# Designing a minibinder for a MaoC family dehydratase

The target is a MaoC family dehydratase from Dasania.

Target sequence: MMPPLQLQAKDFASYLGKELGVSPWLLIDQQRVDQFAAVGGDQQWIHTDPERAAAQTNFGGSIAHGYLILALAPLLMSQVFTVTNGRMGVNRGFDKLRFINPLKVGDKLRLRLAVMAVAASVESEPAYIDVKYKLQFEGENYPKPVCVAELLKRWY

Starting binder sequence: MRKEALQLVKFFVYAARQGDDDVGSLADVFKRVYEKVGDKALKIMFELLDEMGLPEELKEKVKERIRKAFELAKQ

Here is the predicted structure of the unmutated complex.
């Protein structure tokens, strides 16, 4: 397992148009999905009742919430890079977000991460660097990504 | 090209404000400017920096970083 890249926020400029890396695989088990269902309030049986989901859907079991997959971005990103010399990173939003395929509970998820845009603002106090990341959430042995998004993050 | 160079100057200003002396990653970015305009890159970067109206002390810190990165980009 490769350690995360140790970056300062300005270093993303050298990765413009390039892949930063890919996280390790993470097993998405029923316990995690049940905890997310409880916290987020989406208790639908397709997520929380694996026997019913297996019997009554073509998924072959329960599936993870699309929002859970997206909510794992901070964890999976931290396995690709850390920013060592900033005060904080603030999520500014998403330009695009698509839930493409459900992820079956018991399958593994990873994040493929690339840099789409980098800009500095030095007129403001404090100064900051905006980075737009391409997020591709991949399921092990899935032919297409589970989720894709473009995340805008501001580093102070 | 001017837009790309101006953005690069802003990265150097950011680095100088953080007290960050490591210019290696920005030298990689600077290489793209150098490939297009050669040795004129340094003059272009300084002209853009002067247009920003920064305090002289900060401007000198930025120029120091730009010069260091320029030498690295030539390698």
């Amino acid at each position: 397992m490769m350690p995360p890249l140790q970056l300062q926020a300005k270093d993303f400029a050298s990765y413009l148009g390039k892949e930063l890396g890919v996280s390790p695989w993470l097993l998405i088990d029923q316990q995690r999905v049940d905890q997310f269902a409880a916290v987020g309030g989406d208790q639908q049986w397709i997520h929380t009742d694996p026997e019913r989901a297996a019997a009554q859907t073509n998924f072959g079991g329960s599936i993870a919430h699309g929002y859970l997959i997206l909510a794992l971005a901070p964890l999976l990103m931290s396995q690709v890079f850390t920013v060592t010399n900033g005060r904080m990173g603030v999520n500014r939003g998403f330009d695009k977000l698509r839930f493409i395929n459900p992820l079956k509970v018991g399958d593994k998820l990873r994040l493929r991460l690339a840099v789409m845009a980098v800009a500095a603002s030095v007129e403001s106090e404090p100064a900051y660097i905006d980075v737009k990341y391409k997020l591709q959430f991949e399921g092990e042995n899935y032919p297409k990504p589970v989720c894709v998004a473009e995340l805008l993050k501001r580093w102070y | 090209m001017r837009k790309e160079a101006l953005q690069l100057v802003k990265f150097f200003v950011y680095a100088a404000r953080q007290g960050d002396d490591d210019v290696g990653s920005l030298a990689d970015v600077f290489k793209r400017v150098y490939e297009k305009v050669g040795d004129k890159a340094l003059k272009i970067m300084f002209e853009l920096l002067d247009e920003m109206g920064l305090p002289e002390e900060l401007k000198e810190k930025v120029k120091e970083r730009i010069r260091k990165a320029f030498e690295l980009a030539k390698q």

All structures and binding outcomes here come from computation, not experiment.

## The helices facing target K10 and V118 to E123

What does D22→A/M52→W do? Binder D22 makes a backbone hydrogen bond to target K10, and binder M52 grazes target V122.

Result: The pair is predicted to be very damaging, and no reliable pose emerges. Alanine may unsettle the binder's loop, or tryptophan may crowd the interface.

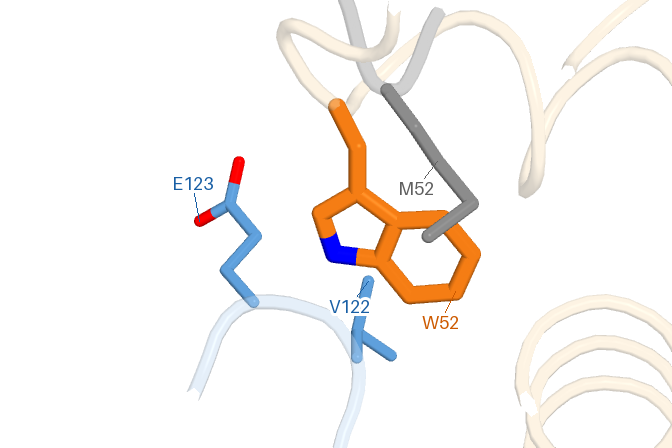
M52→W near target V122 and E123, with the old side chain gray, the new one orange and target residues blue. These views use one predicted model apiece and draw its polar contacts as dashes; the text follows the consensus of the predictions, so the two can differ.

How does Q7→M/L26→I fare? Binder Q7 on helix 1 rests against target A119, and binder L26 on helix 2 against target K10.

Result: This design is expected to be a weaker binder. Its placement is uncertain, so contacts cannot show which replacement is responsible.

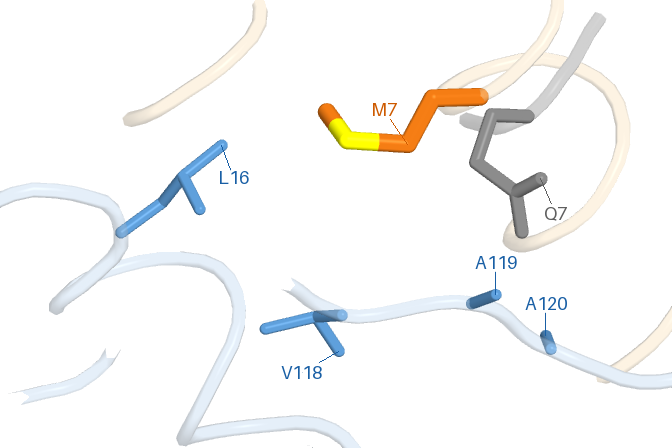
Q7→M beside target L16, V118, A119 and A120.

What about Q7→R/K59→R? Binder Q7 touches target A119, while K59 on binder helix 4 has no steady contact.

Result: A predicted gain makes this design the parent. Binder R7 lies against target L16 and V118, and binder F11, Y14 and R17 add contacts, although binder K10 loses its salt bridge to target E123. Arginine's long stem may suit this nonpolar patch, but the pair does not isolate its effect.

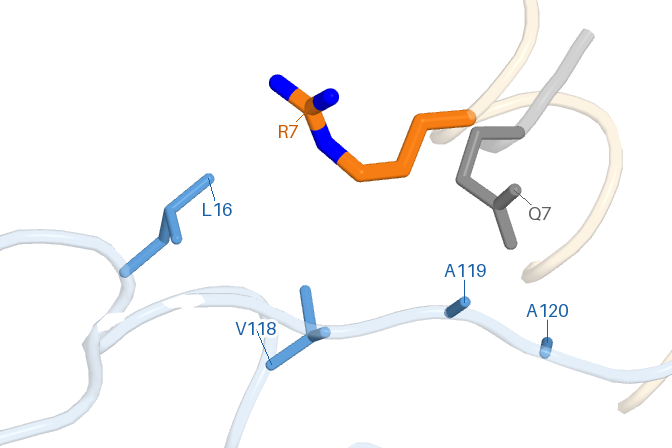
Q7→R beside target L16, V118, A119 and A120.

What follows from K10→N/L54→M? The binder's K10 leans on target V122, and its loop residue L54 brushes target V122 and E123.

Result: The predicted loss is large, with no dependable pose. Asparagine may be too short and polar to cover the valine, though methionine could also contribute.

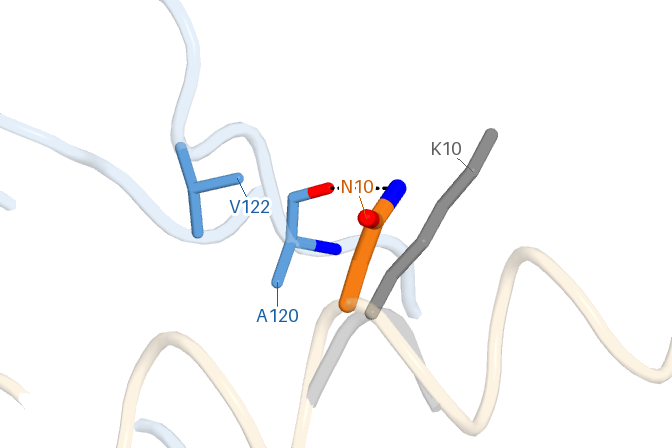
Binder K10→N near target A120 and V122.

## Helix 2 and the neighbouring helix 1

Does R32→N matter? R32 on binder helix 2 hydrogen-bonds to the backbone of target S14, close to the like charge of target K18.

Result: This replacement alone is predicted to diminish binding sharply, leaving the pose unresolved. Arginine's reach to the backbone probably outweighs any repulsion from the lysine.

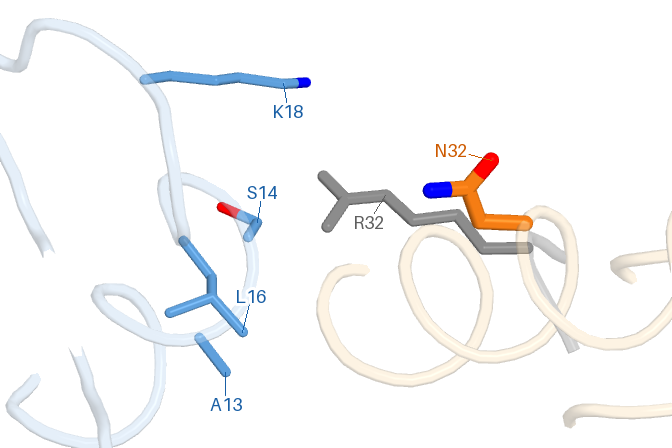
R32→N near target A13, S14, L16 and K18.

How does Y14→F/L54→N compare with the parent? Binder Y14 sits against target A120, A127, Y128 and I129, while binder L54 skims target V122 and E123.

Result: The design is predicted to destabilize the complex greatly and has no trustworthy pose. The tyrosine hydroxyl may matter, or leucine may support the binder's fold.

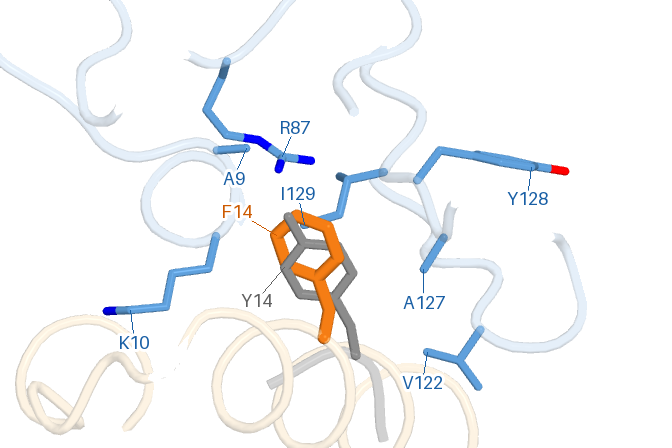
Y14→F among target residues including K10, R87, A127, Y128 and I129.

What happens with L26→E, where the binder's leucine lies against target K10?

Result: It is predicted to be damaging, and the binder finds no clear placement. Although glutamate could pair with lysine, this spot seems to prefer leucine's shape and nonpolar surface against the lysine's stem.

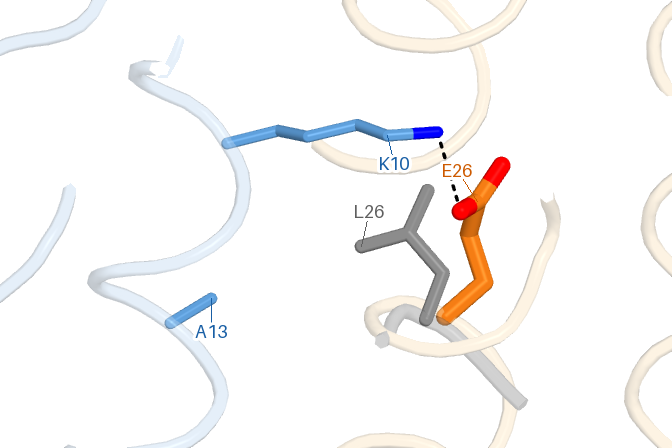
L26→E beside target K10 and A13.

## The N-terminus, helix 1 and the target's charged residues

What does M1→H change? The binder's first residue has no lasting contact with the target.

Result: It is predicted to be advantageous and is carried forward. H1 also stays clear of the target, but binder R17 now meets target A127, and binder R32 settles against target S14. The contacts do not explain how the effect arises.

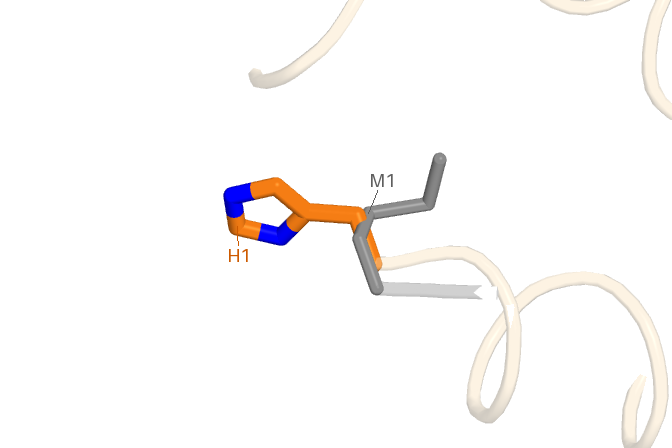
M1→H, with no target residue close enough to draw.

What comes of R17→V/S25→H? Binder R17 hydrogen-bonds to the backbone of target V122 and S124 and forms a salt bridge with target E125. Binder S25 hydrogen-bonds to target D11.

Result: A much weaker binder is expected, with no reliable pose. Valine cannot reproduce arginine's polar bonds, and histidine may not fit where serine does.

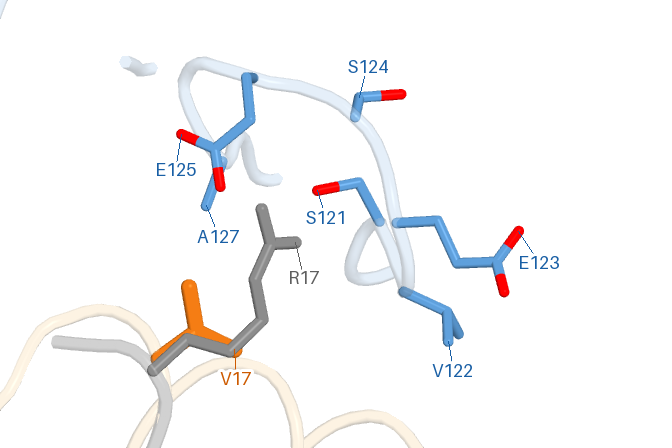
R17→V, laid onto the parent's pose, near target S121 to E125 and A127.

And F11→Y/S25→V? Binder F11 nestles among target K10, A13, V118, A119, A120 and I129, while binder S25 bonds to target D11.

Result: This is a large predicted loss, and the pose is uncertain. Adding a hydroxyl to a mostly nonpolar patch could be costly, as could removing the one that meets the aspartate.

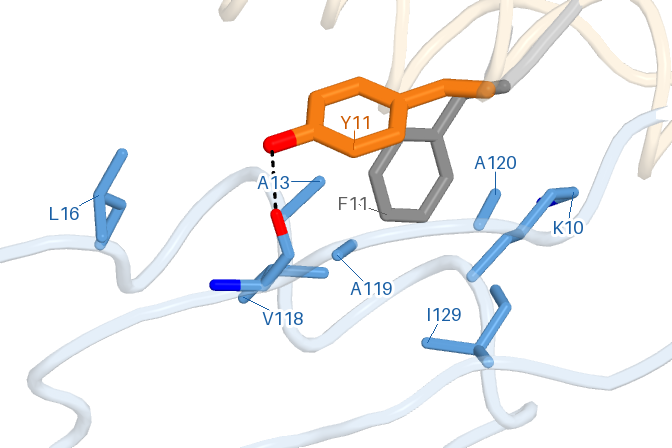
F11→Y among target K10, A13, L16, V118 to A120 and I129.

What is the effect of R7→I/R17→Y? Binder R7 covers target L16 and V118, and binder R17 holds the target loop from V122 to E125.

Result: Together they are predicted to diminish binding greatly. No pose is dependable, but losing either arginine's reach or charge is a plausible cause.

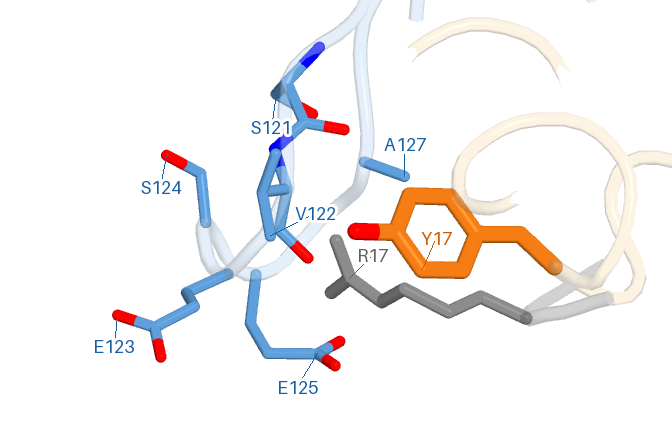
R17→Y, laid onto the parent's pose, near target S121 to E125 and A127.

Where does D20→N/S25→K lead? Binder D20, in a loop, forms a salt bridge with target K10, and binder S25 bonds to target D11.

Result: The pair is predicted to be highly damaging, with no settled pose. Asparagine gives up the bridge's charge, and lysine may be too bulky for serine's place despite the nearby acid.

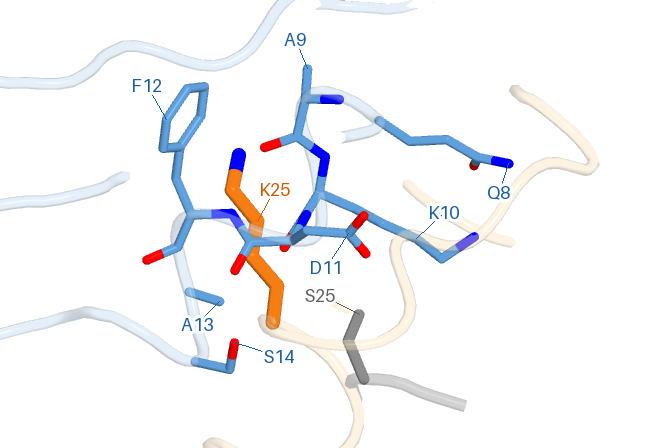
S25→K, laid onto the parent's pose, near target Q8 to S14, including D11.

## Around the nonpolar contacts

How does V33→I/M52→L turn out? Binder V33 on helix 2 has no steady target contact, and binder M52 on helix 3 now rests on target V122.

Result: The design is predicted to boost binding and becomes the parent. I33 stays off the target, L52 only grazes target V122, and binder R32 loses its packing on target S14. Since no contact is added, better packing within the binder is a possible reason.

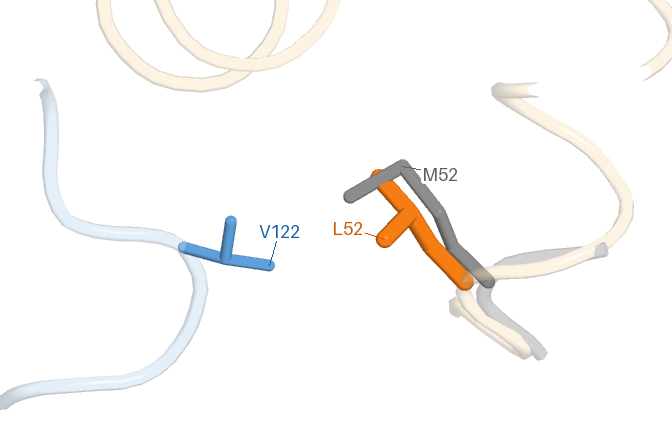
M52→L beside target V122.

What about F11→L/R17→L? Binder F11 fills the patch around target A13 and I129, while binder R17 bonds to target V122, S124 and E125.

Result: This is expected to be a far weaker binder. L11 retains only target A120 and I129, L17 just brushes target A127, and binder R7 and K10 lose their packing. The missing arginine bonds are a likely cause, though both positions lose contacts.

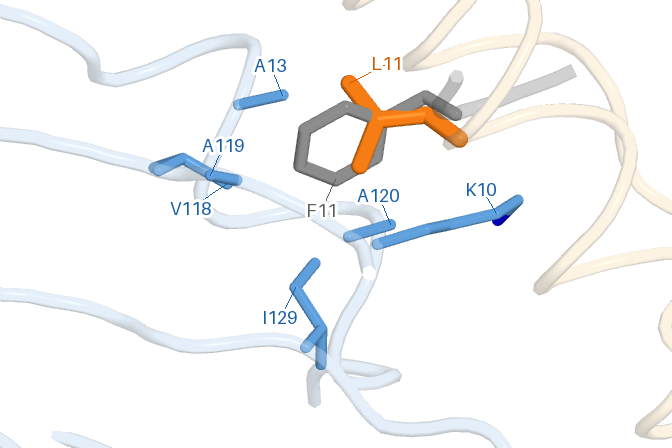
F11→L among target K10, A13, V118 to A120 and I129.

What if R7→Q restores the starting residue? In the parent, binder R7 lies against target V118.

Result: The reversal is predicted to destabilize the complex severely. Q7 hardly reaches target V118, and binder R17 loses packing on target V122 and E123, even as binder K10 regains its salt bridge. This suggests that R7 helps seat helix 1 and contributes to the earlier predicted gain.

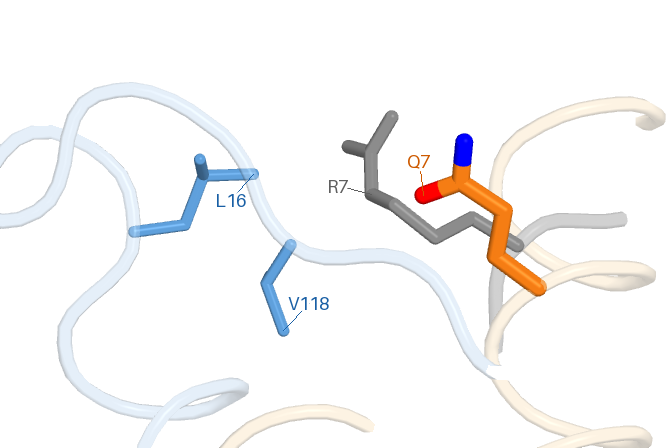
R7→Q beside target L16 and V118.

How does F11→V fare alone? The binder's ring touches target K10, A13, V118 to A120 and I129.

Result: It is predicted to be tolerated, with little change, and the parent keeps F11. V11 retains target K10, A13 and I129, while binder Y14 gains target A9 and binder Q18 hydrogen-bonds to target R87. These additions may compensate for the smaller side chain. The outcome also points toward R17→L as the main problem in F11→L/R17→L.

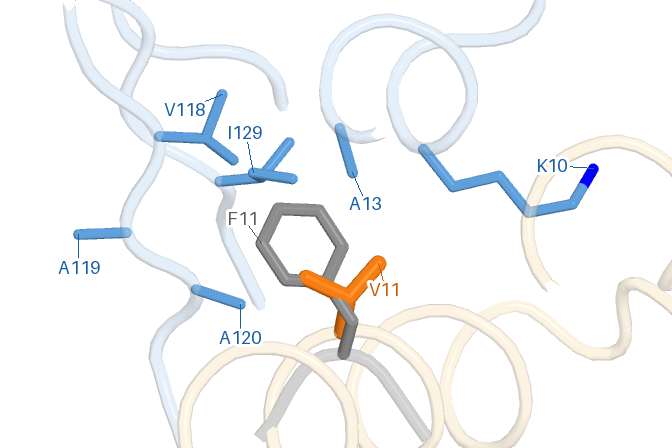
F11→V among target K10, A13, V118 to A120 and I129.

## Helix 4 and the loop after helix 1

Does K68→R make a difference? K68 on binder helix 4 has no steady target contact.

Result: The replacement is predicted to be neutral and is not kept. Arginine preserves the charge and likewise stays off the target, which probably explains the similarity.

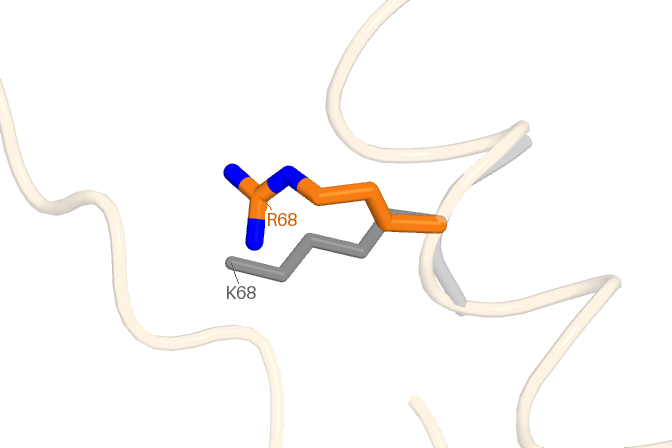
K68→R, with no target residue close enough to draw.

What does D20→E/F70→V do? Binder D20 pairs with target K10, while F70 on binder helix 4 makes no lasting target contact.

Result: A stronger binder is expected, and both replacements are kept. E20 forms salt bridges with both target K10 and R87, while binder A15 gains packing on target K10 and binder R32 on target S14. Glutamate's extra reach is a likely reason, although V70 is not tested separately.

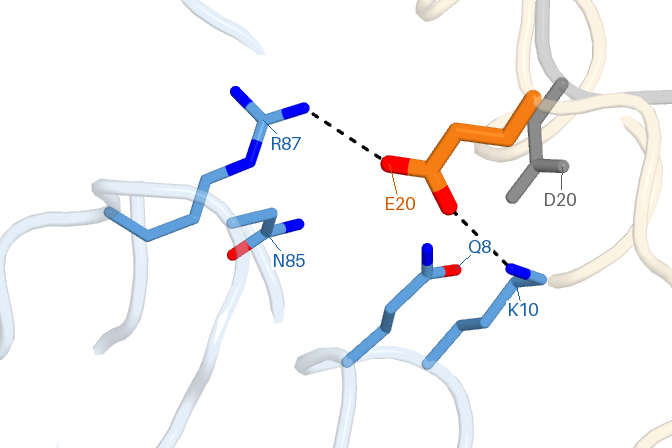
D20→E near target Q8, K10, N85 and R87.

## The whole interface

The best design carries M1→H/Q7→R/D20→E/V33→I/M52→L/K59→R/F70→V. It has a confidently modelled interface and is expected to be a far stronger binder than the starting design.

Final sequence: HRKEALRLVKFFVYAARQGEDDVGSLADVFKRIYEKVGDKALKIMFELLDELGLPEELREKVKERIRKAVELAKQ

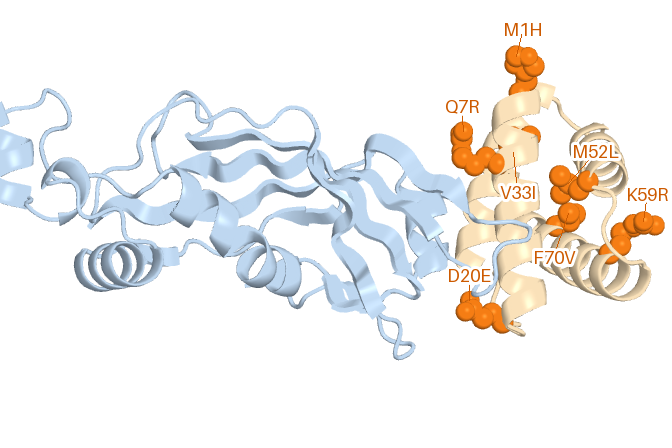
The final complex, with the target pale blue, the binder pale orange and side chains that differ from the start as orange spheres.

The predictions favor long arginines at three binder positions: R7 against target L16 and V118, R17 along the target loop from V122 to E125, and R32 at the backbone of target S14. Single replacements support R7 and R32, whereas the case for R17 rests on paired replacements and its contacts.

They also favor nonpolar packing, with phenylalanine or valine at binder position 11, Y14 against target A127 to I129, and L26 against target K10. Among the binder's polar contacts, they favor E20 between target K10 and R87 and a small S25 beside target D11, although positions 14, 20 and 25 are only changed in pairs.

The predictions argue against shortening the interface arginines, and against adding a charge at binder position 25 or 26 merely because an opposite charge lies nearby on the target.